A glutamate on one of the target's helices sits amid three hydrophobic neighbors, offering a binder both a charge to pair with and a surface to lean on. The target is a DUF3368 domain-containing protein from Cyanophyceae, and the binder is a nanobody. Every structure and binding effect here is computed, not measured.

Target: MPNPQVIVNTSPLLYLHQVGYLELLQRLYSQILTPPAVIEELAIGKNKGIDVPNIQAIEWISITLVKSVSLIPAIIDLGQGEAEVLALGLENPGSLLIFDDQLARRIADL

Starting nanobody: QVQLVESGGGSVQAGGSLRLSCAASGNTGSLYRMGWFRQGPGKEREGVASINIELDIAYYTDSVKGRFTISQDNAKNTIYLQMNSLKPEDTAMYFCAGGLSKKHTVLEPELFDYWGRGTQVTVSS

Computed backbone of the complex, before any changes:
Amino acid sequence: MPNPQVIVNTSPLLYLHQVGYLELLQRLYSQILTPPAVIEELAIGKNKGIDVPNIQAIEWISITLVKSVSLIPAIIDLGQGEAEVLALGLENPGSLLIFDDQLARRIADL
Amino acid sequence: QVQLVESGGGSVQAGGSLRLSCAASGNTGSLYRMGWFRQGPGKEREGVASINIELDIAYYTDSVKGRFTISQDNAKNTIYLQMNSLKPEDTAMYFCAGGLSKKHTVLEPELFDYWGRGTQVTVSS
């Protein structure tokens, strides 16, 4: 079966990094995309002393720009990373969206 | 209010290099992001590169990756665009822009609040 393309939010990246299983994303999925908002959220966490992954140094994670601003949802309840992940999902049909760490926890249990 | 002044444009042969500068003045502490945009003849303005001022994180459009580098000197409230391996397709008016919003994509012109007058870059074949 072909491995799906995934678009991943901040929480799953942070969780998998902190439990030492970030590399499982590379083995499970054909392409891992993340938007700039996620990179900036992780950088803010690093400045606060949180142990965060250095996503920019990871060559198998593609930092992927949202091309159309109109796709970014204006929903008050969403963080910027979640909004950009949704917009990338609309621009890349068939992608699996990983928003929170619950799926990442299940992956780590494998 | 923020004022942006570009400099460093000019004419070069294909394969050459130029370095653009953009000096910001006024209430520059409010800027979240700065960037470079360009508009060629008969084309719409497109994002080239941008930088998050506080985090020092840069983003590029695909056509310039590996050839252009955006950087900043916070002491001078200035950003730069080092343009290497220039092609005739890079011929355009280059604009400096500054944005206040933490939202949205990093290269869309509608999300930037302040604009310079532009500096012309011409690349001859």
């Amino acid at each position: 079966m072909p491995n799906p393309q995934v678009i991943v939010n901040t929480s799953p990246l942070l969780y998998l990094h902190q439990v030492g299983y970030l590399e499982l994303l590379q083995r499970l999925y054909s392409q891992i995309l993340t938007p700039p908002a996620v990179i900036e959220e992780l950088a803010i966490g690093k400045n606060k002393g949180i142990d965060v992954p250095n996503i920019q140094a990871i060559e198998w994670i593609s930092i992927t720009l949202v091309k159309s601003v109109s796709l970014i949802p204006a929903i008050i309840d969403l963080g910027q990373g979640e909004a950009e992940v949704l917009a990338l999902g609309l621009e890349n049909p068939g992608s699996l969206l990983i928003f929170d760490d619950q799926l990442a926890r299940r992956i780590a249990d494998l | 209010q923020v004022q942006l002044v570009e400099s460093g444009g000019g004419s070069v042969q294909a394969g050459g290099s130029l370095r653009l500068s953009c000096a910001a003045s006024g209430n520059t502490g409010s800027l979240y992001r700065m960037g470079w945009f360009r508009q060629g003849p008969g084309k719409e303005r497109e994002g080239v590169a941008s930088i998050n001022i506080e985090l020092d994180i840069a983003y590029y459009t695909d056509s310039v990756k590996g050839r252009f580098t955006i950087s900043q000197d916070n002491a001078k409230n200035t950003i730069y665009l080092q343009m290497n391996s220039l092609k005739p397709e890079d011929t355009a008016m280059y604009f400096c822009a500054g944005g206040l919003s933490k939202k949205h994509t990093v290269l869309e012109p509608e999300l930037f609040d302040y604009w310079g007058r532009g500096t012309q870059v011409t690349v001859s074949s």

Numbering runs sequentially along each chain, not by an antibody scheme. That glutamate, Glu40, faces the binder's CDR1 and CDR2 loops, while CDR3 lies along target Leu65, Val66 and Val69. Each mutant is built on, and compared with, the best design so far. Edited residues are the binder's, and those they touch are the target's.

Problem: Could Ile57Arg/Lys102Glu/Leu111Asp weaken the interaction? Ile57 rests on Ile39, Lys102 grazes Gln80, and Leu111 meets Val69.

Solution: Yes, predicted binding falls sharply, and no reliable pose emerges. Two hydrophobic contacts are handed to charged groups, which are probably costly to bury.

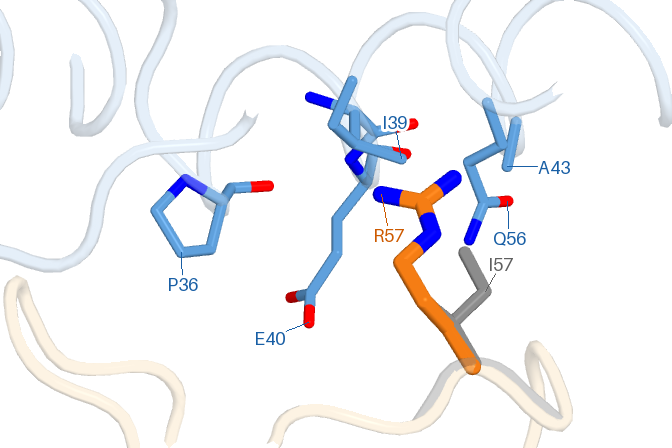
Ile57Arg overlaid on the earlier pose near Ile39 and Glu40, with the old side chain gray, the new orange and target residues blue. These views use one predicted model apiece and draw its polar contacts as dashes; some don't hold up in repeat predictions, and the text doesn't count them.

Problem: What would you anticipate from Tyr32Arg/Leu55Lys/Leu111Phe? Tyr32 hydrogen-bonds to Glu40, Leu55 lies against Glu40, Ala43 and Ile44, and Leu111 meets Val69.

Solution: A steep predicted decline, with no dependable pose. Positive charge near Glu40 sounds attractive, but lysine may replace leucine's packing poorly.

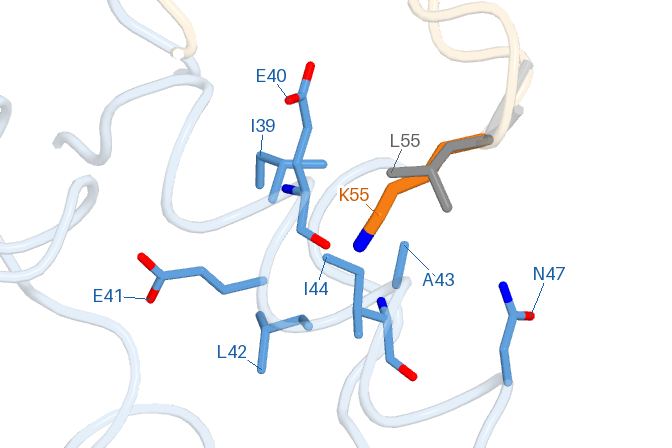
Leu55Lys overlaid on the earlier pose by Glu40, Ala43 and Ile44.

Problem: Would Leu55Tyr/Tyr59Asn/Lys103Met lose grip? Leu55 covers the helix, Tyr59 touches Pro36 and Leu65 and hydrogen-bonds to Glu40, and Lys103 brushes Gln80.

Solution: Yes, the modelled grip loosens greatly and placement becomes uncertain. Asparagine is probably too short for tyrosine's two jobs.

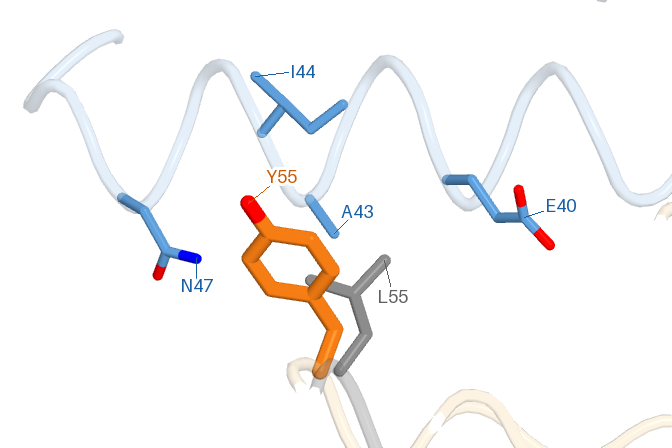
Leu55Tyr beside Glu40, Ala43 and Ile44.

Problem: Should Tyr32Gln/Glu108Arg/Leu111Phe improve the binder? Tyr32 bonds to Glu40, and the other two touch Val69.

Solution: No meaningful change is expected. Arg108 hydrogen-bonds to the Lys67 backbone and Phe111 adds Ile72, while Gln32 lets go. The Tyr32 bond may be dispensable, or its loss offset.

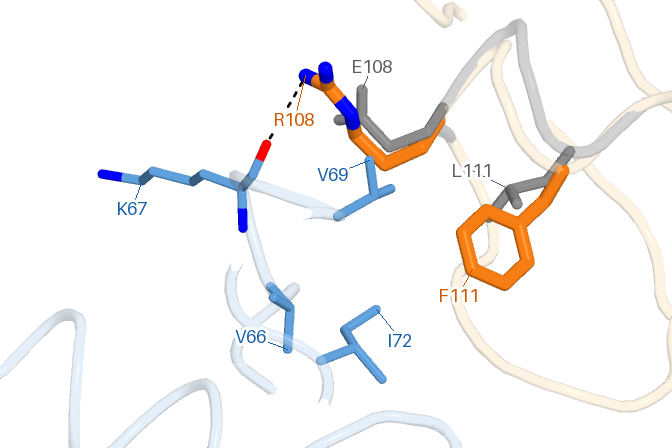
Glu108Arg and Leu111Phe near Lys67, Val69 and Ile72.

Problem: Could Tyr32Asn/Glu108Tyr/Leu111Val, at those same contacts, weaken the interaction?

Solution: Unlikely; predicted binding stays similar. Tyr108 hydrogen-bonds to the backbone from Val66 to Ser68, and binder His104 settles against Gln80 and Glu84. Binder positions 32, 110 and 111 disengage, so gains and losses may cancel.

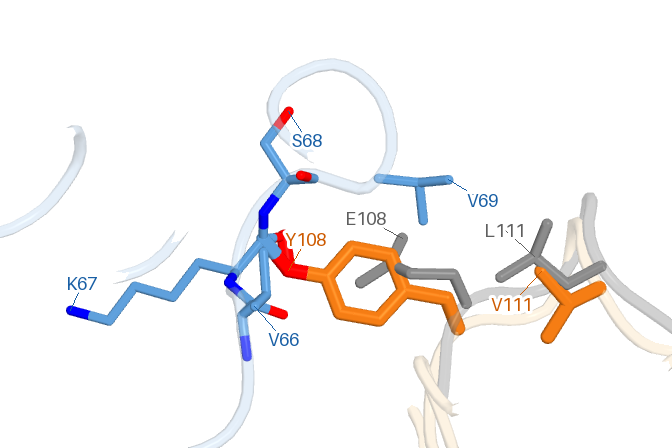
Glu108Tyr and Leu111Val along Val66 to Val69.

Problem: What would you anticipate from Tyr32Arg/Tyr59Lys/Glu110Phe? Both tyrosines bond to Glu40, and Glu110 touches Val69.

Solution: A large predicted decline, without a trustworthy pose. Since position 32 has tolerated other edits, losing the Tyr59 ring against Pro36 is a plausible cause.

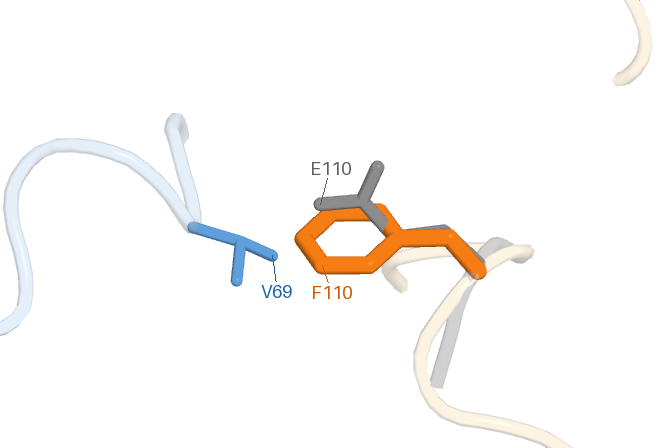
Glu110Phe overlaid on the earlier pose beside Val69.

Problem: Would Lys103Arg/His104Gly/Glu108Val lose grip? Lys103 and His104 only skim the region around Gln80, and Glu108 touches Val69.

Solution: No, the predicted grip tightens, and all three edits carry forward. Arg103 reaches Ala74, Val108 leans on Lys67, and Gly104 makes little contact. Glycine may let the loop settle, though no edit is tested alone.

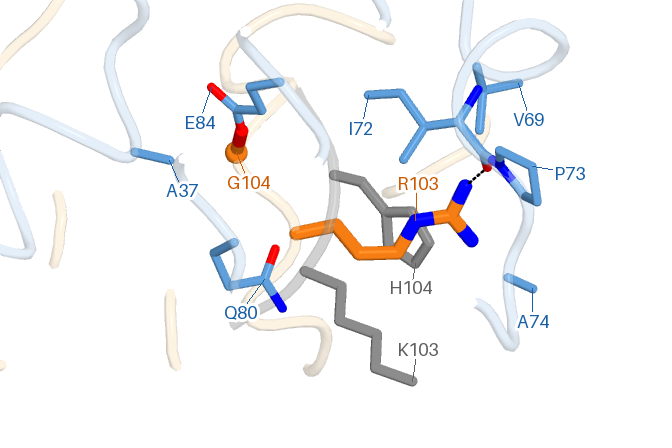
Lys103Arg and His104Gly near Ala74, Gln80 and Glu84.

Problem: Should Tyr59Leu/Arg103Phe/Thr105Leu improve the binder? Tyr59 engages Pro36 and Glu40, Arg103 meets Ala74, and Thr105 touches Val66 and Glu84.

Solution: No, expect a large decline. Leu105 adds Ile72, but Phe103 leaves Ala74, Leu59 keeps only Pro36, and binder Val106 comes away. Glu40 loses hydrogen bonds from both binder tyrosines, which likely outweighs the added packing.

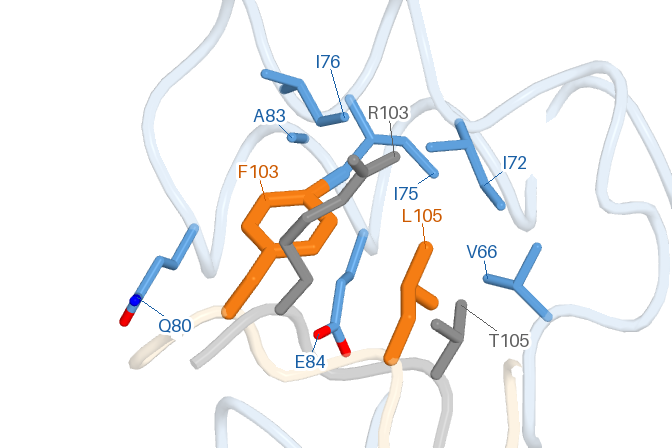
Thr105Leu and Arg103Phe near Val66, Ile72 and Gln80.

Problem: Could Leu55Pro/Lys102Tyr/Gly104Thr weaken the interaction? Leu55 covers Ala43 and Ile44, while the others graze Gln80.

Solution: Yes, predicted binding is far weaker and the pose unresolved. Proline has less reach than leucine and may distort CDR2.

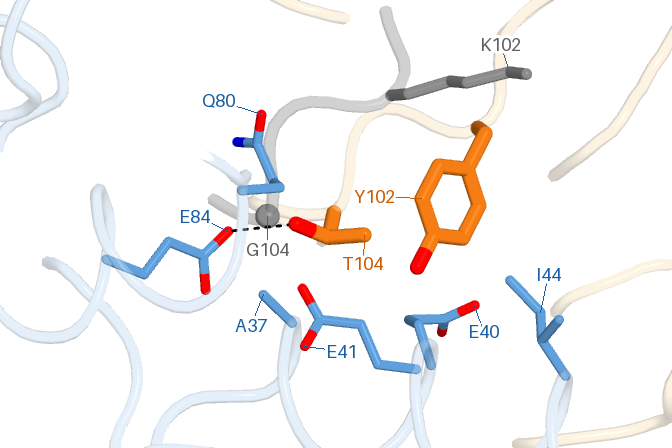
Gly104Thr and Lys102Tyr near Glu40, Gln80 and Glu84.

Problem: What would you anticipate from Arg33Ala/Ile57Ala/Tyr59Arg? All three contact Glu40, Arg33 through a salt bridge, and Ile57 also covers Ile39.

Solution: A severe predicted decline, with no convincing pose. The alanines remove charge pairing and packing that one relocated arginine apparently cannot restore.

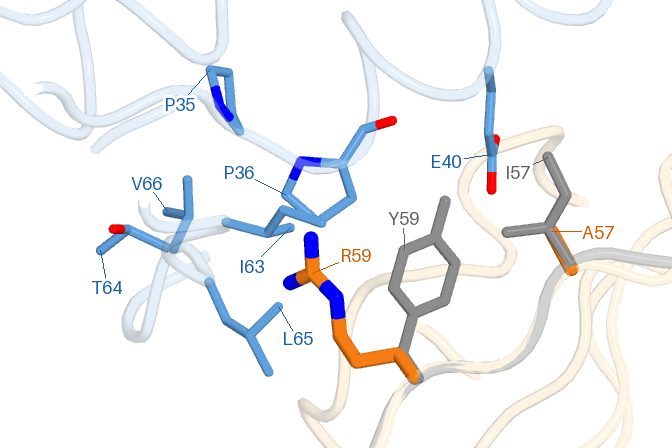
Tyr59Arg and Ile57Ala overlaid on the earlier pose near Pro36 and Glu40.

Problem: Would Leu55Pro/Arg103Tyr/Glu110Tyr lose grip? The old residues rest on the Glu40 helix, Ala74 and Val69, respectively.

Solution: Yes, the computed grip is much looser and no clear pose forms. Proline at 55 is again a suspect, though the tyrosines may contribute.

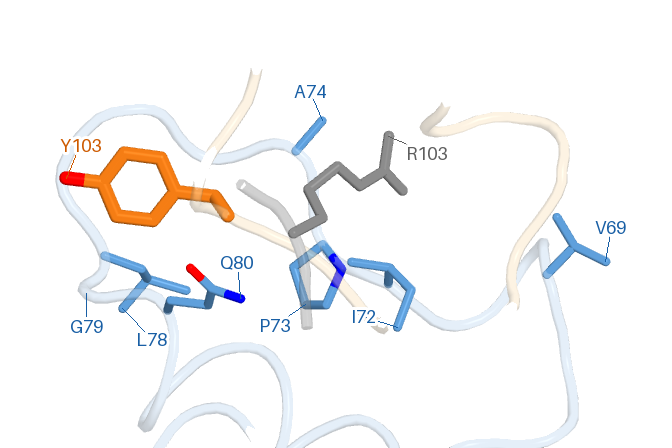
Arg103Tyr near Pro73, Ala74 and Leu78.

Problem: Should Thr105Gly/Leu107Met/Leu111Tyr improve the binder? These positions rest on Val66, Leu65 and Val69, respectively, and the Thr105 backbone bonds to Glu84.

Solution: Yes, improvement is expected, and this becomes the best design so far. Met107 and Tyr111 keep their partners, Gly105 nearly withdraws, and binder Arg103 gains a hydrogen bond to the Leu78 backbone. A more pliable CDR3 may position that arginine better.

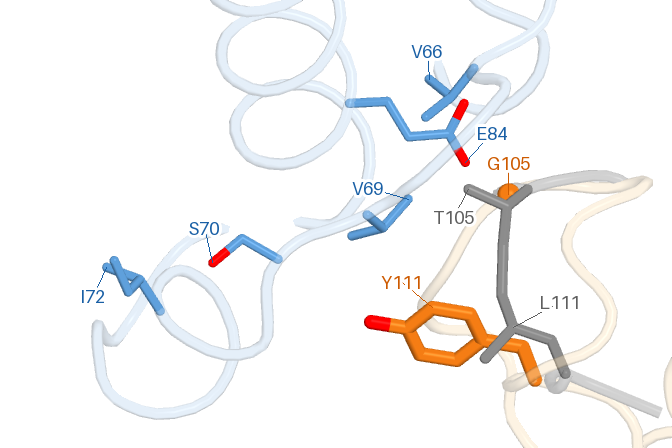
Thr105Gly and Leu111Tyr near Val66, Val69 and Glu84.

Problem: Could Arg33His/Leu55Asn/Val108Glu weaken the interaction? Arg33 pairs with Glu40, Leu55 covers Ala43 and Ile44, and Val108 touches Val66 and Lys67.

Solution: Yes, predicted binding drops steeply, leaving the pose uncertain. Short, mostly neutral histidine probably cannot sustain the salt bridge, and polar asparagine is a poor match for Ile44.

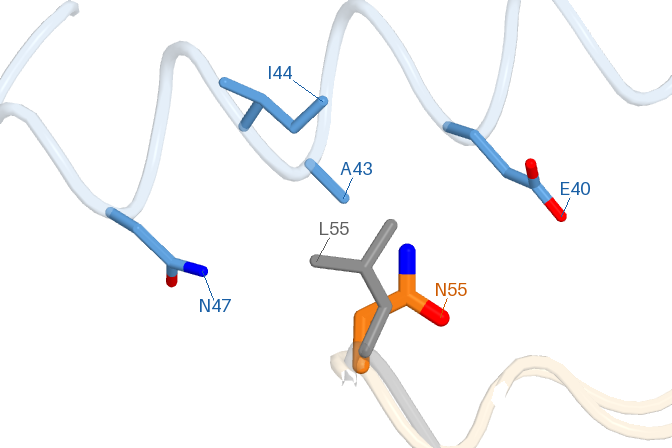
Leu55Asn overlaid on the earlier pose by Glu40, Ala43 and Ile44.

Problem: What would you anticipate from Ile53Leu/Gly99Arg/Leu100Val? None of these positions steadily touches the target.

Solution: A large predicted improvement, and the edits are kept. The new residues make no steady contact either. However, binder Arg103 adds hydrogen bonds to the Pro73 and Ile75 backbone, and binder Tyr111 to that of Ser70, while binder Lys102 loses one to Gln80. The effect is presumably indirect, through loop shape.

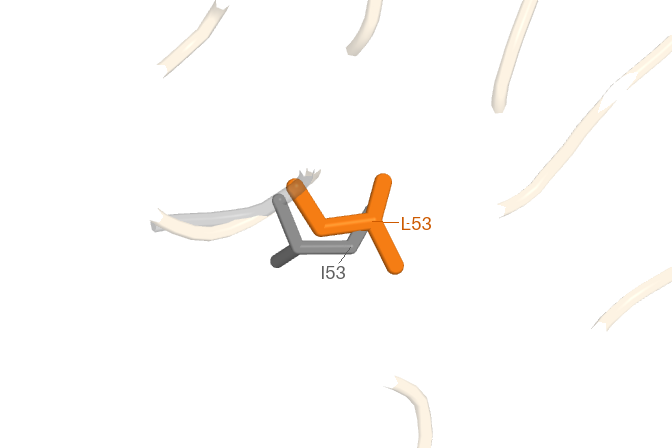
Ile53Leu, with no target residue close enough to draw.

Problem: Would Arg33Lys/Leu55Phe/Glu110Asp lose grip? Arg33 pairs with Glu40, Leu55 touches Glu40, Ala43 and Ile44, and Glu110 meets Val69.

Solution: Yes, the predicted grip loosens greatly. The salt bridge and Val69 contact survive, but Phe55 misses Glu40, and hydrogen bonds to the backbone of target Pro36, Ser70 and Ile75 vanish. Even conservative edits seem able to shift the fit.

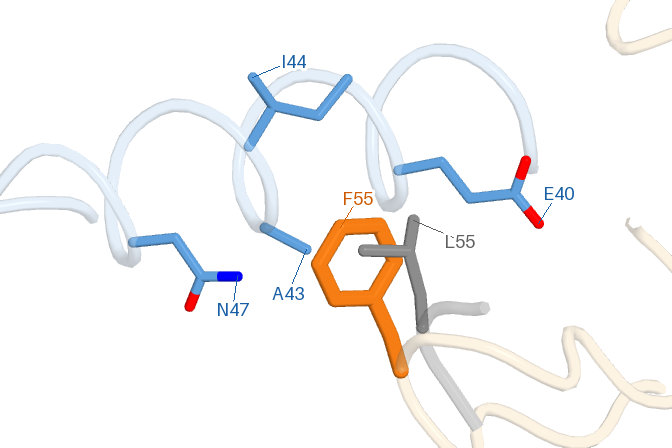
Leu55Phe beside Glu40, Ala43 and Ile44.

Problem: Should Arg33Tyr/Val106Lys/Tyr111Leu improve the binder? Arg33 pairs with Glu40, Val106 touches Pro36, and Tyr111 spans Val69, Ser70 and Pro73.

Solution: No, expect a large decline. Lys106 forms a salt bridge with Glu84, but Tyr33 offers Glu40 only an uncharged partner and Leu111 disengages. The new bridge apparently cannot repay those losses.

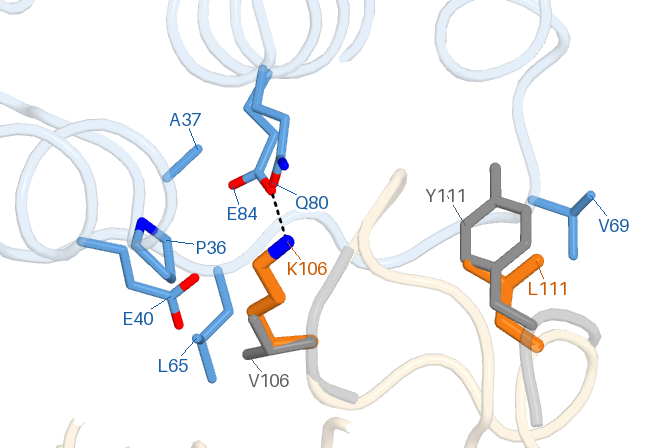
Val106Lys and Tyr111Leu near Pro36, Val69 and Glu84.

Problem: Could Ile57Leu/Glu110Ile/Tyr111Ser weaken the interaction? Ile57 rests on Ile39, and the other two share Val69.

Solution: Yes, predicted binding is much weaker. Leu57 shifts to Glu40, Ile110 moves to Pro73, and Ser111 only brushes Ile72. Serine keeps a hydroxyl but probably lacks the reach to bond with Ser70.

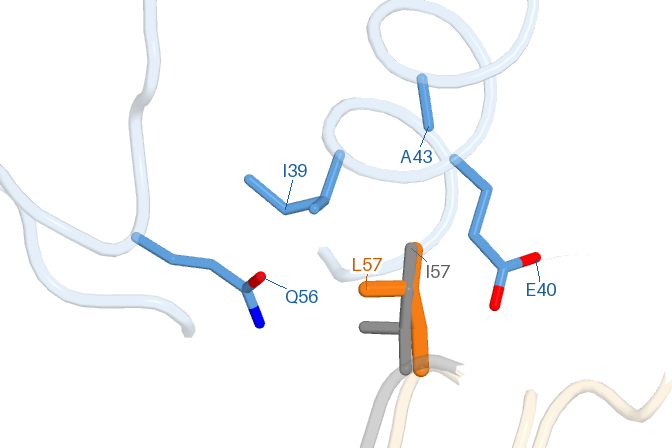
Ile57Leu near Ile39 and Glu40.

Problem: What would you anticipate from Ile57Lys/Arg103Leu/Tyr111Gln? Ile57 covers Ile39, Arg103 bonds to the Pro73, Ile75 and Leu78 backbone, and Tyr111 spans Val69 to Pro73.

Solution: A sharp predicted decline, with no reliable pose. Leucine's side chain cannot donate arginine's hydrogen bonds, and the other edits likely sacrifice hydrophobic packing.

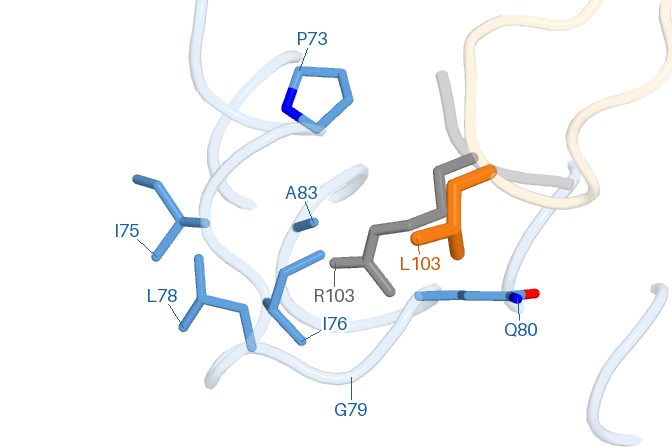
Arg103Leu overlaid on the earlier pose near Pro73, Ile75 and Leu78.

Problem: Would Gly104Pro/Gly105Tyr/Tyr111Asn lose grip? Both glycines hover near Glu84, and Tyr111 holds Val69, Ser70 and Pro73.

Solution: Yes, the modelled grip loosens greatly. Pro104 and Tyr105 pack extensively around Ala83 and Glu84, yet Asn111 detaches and binder Arg103 loses its backbone partners. The new bulk may displace more valuable contacts.

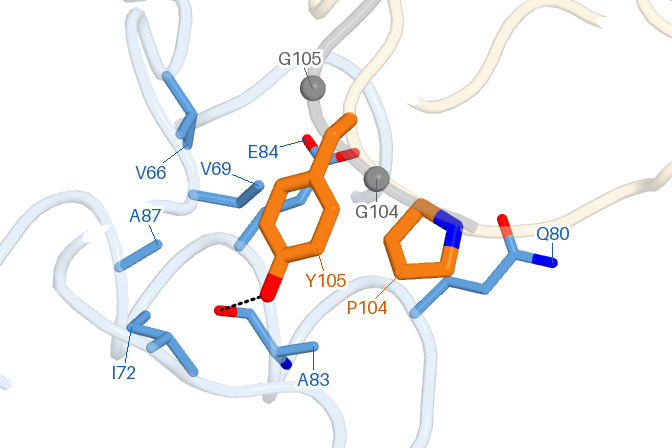
Gly105Tyr and Gly104Pro near Val66, Ala83 and Glu84.

The best design overall carries Ile53Leu/Gly99Arg/Leu100Val/Lys103Arg/His104Gly/Thr105Gly/Leu107Met/Glu108Val/Leu111Tyr. It is predicted to bind far better than the start, with a confidently modelled interface.

Final nanobody: QVQLVESGGGSVQAGGSLRLSCAASGNTGSLYRMGWFRQGPGKEREGVASINLELDIAYYTDSVKGRFTISQDNAKNTIYLQMNSLKPEDTAMYFCAGRVSKRGGVMVPEYFDYWGRGTQVTVSS

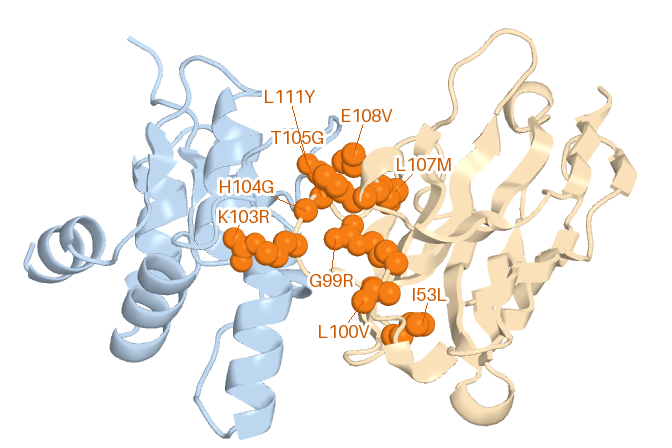
The final complex, with the target pale blue, the binder pale orange and changed side chains as orange spheres.

The predictions favor surrounding target Glu40 with the binder's Arg33 for charge pairing and Asn52 and Tyr59 for hydrogen bonds. Aliphatic Leu55 and Ile57 cover the neighboring helix surface, and Val106 joins Tyr59 on target Pro36.

In CDR3, they favor arginine at 103 to donate hydrogen bonds to the target's backbone, and tyrosine at 111 to combine packing with a hydrogen bond. Met107 and Val108 supply nonpolar contact along target Leu65 to Val69, and Glu110 also rests on Val69. Glycines at 104 and 105, and residues outside the interface, may help the loop fit.

They disfavor charge or altered shape at binder positions 55 and 57, replacing Arg33 or Tyr59, and, once the loop has settled, shrinking Tyr111 or gaining contacts at Arg103's expense. Because edits always come in threes, each preference remains an inference.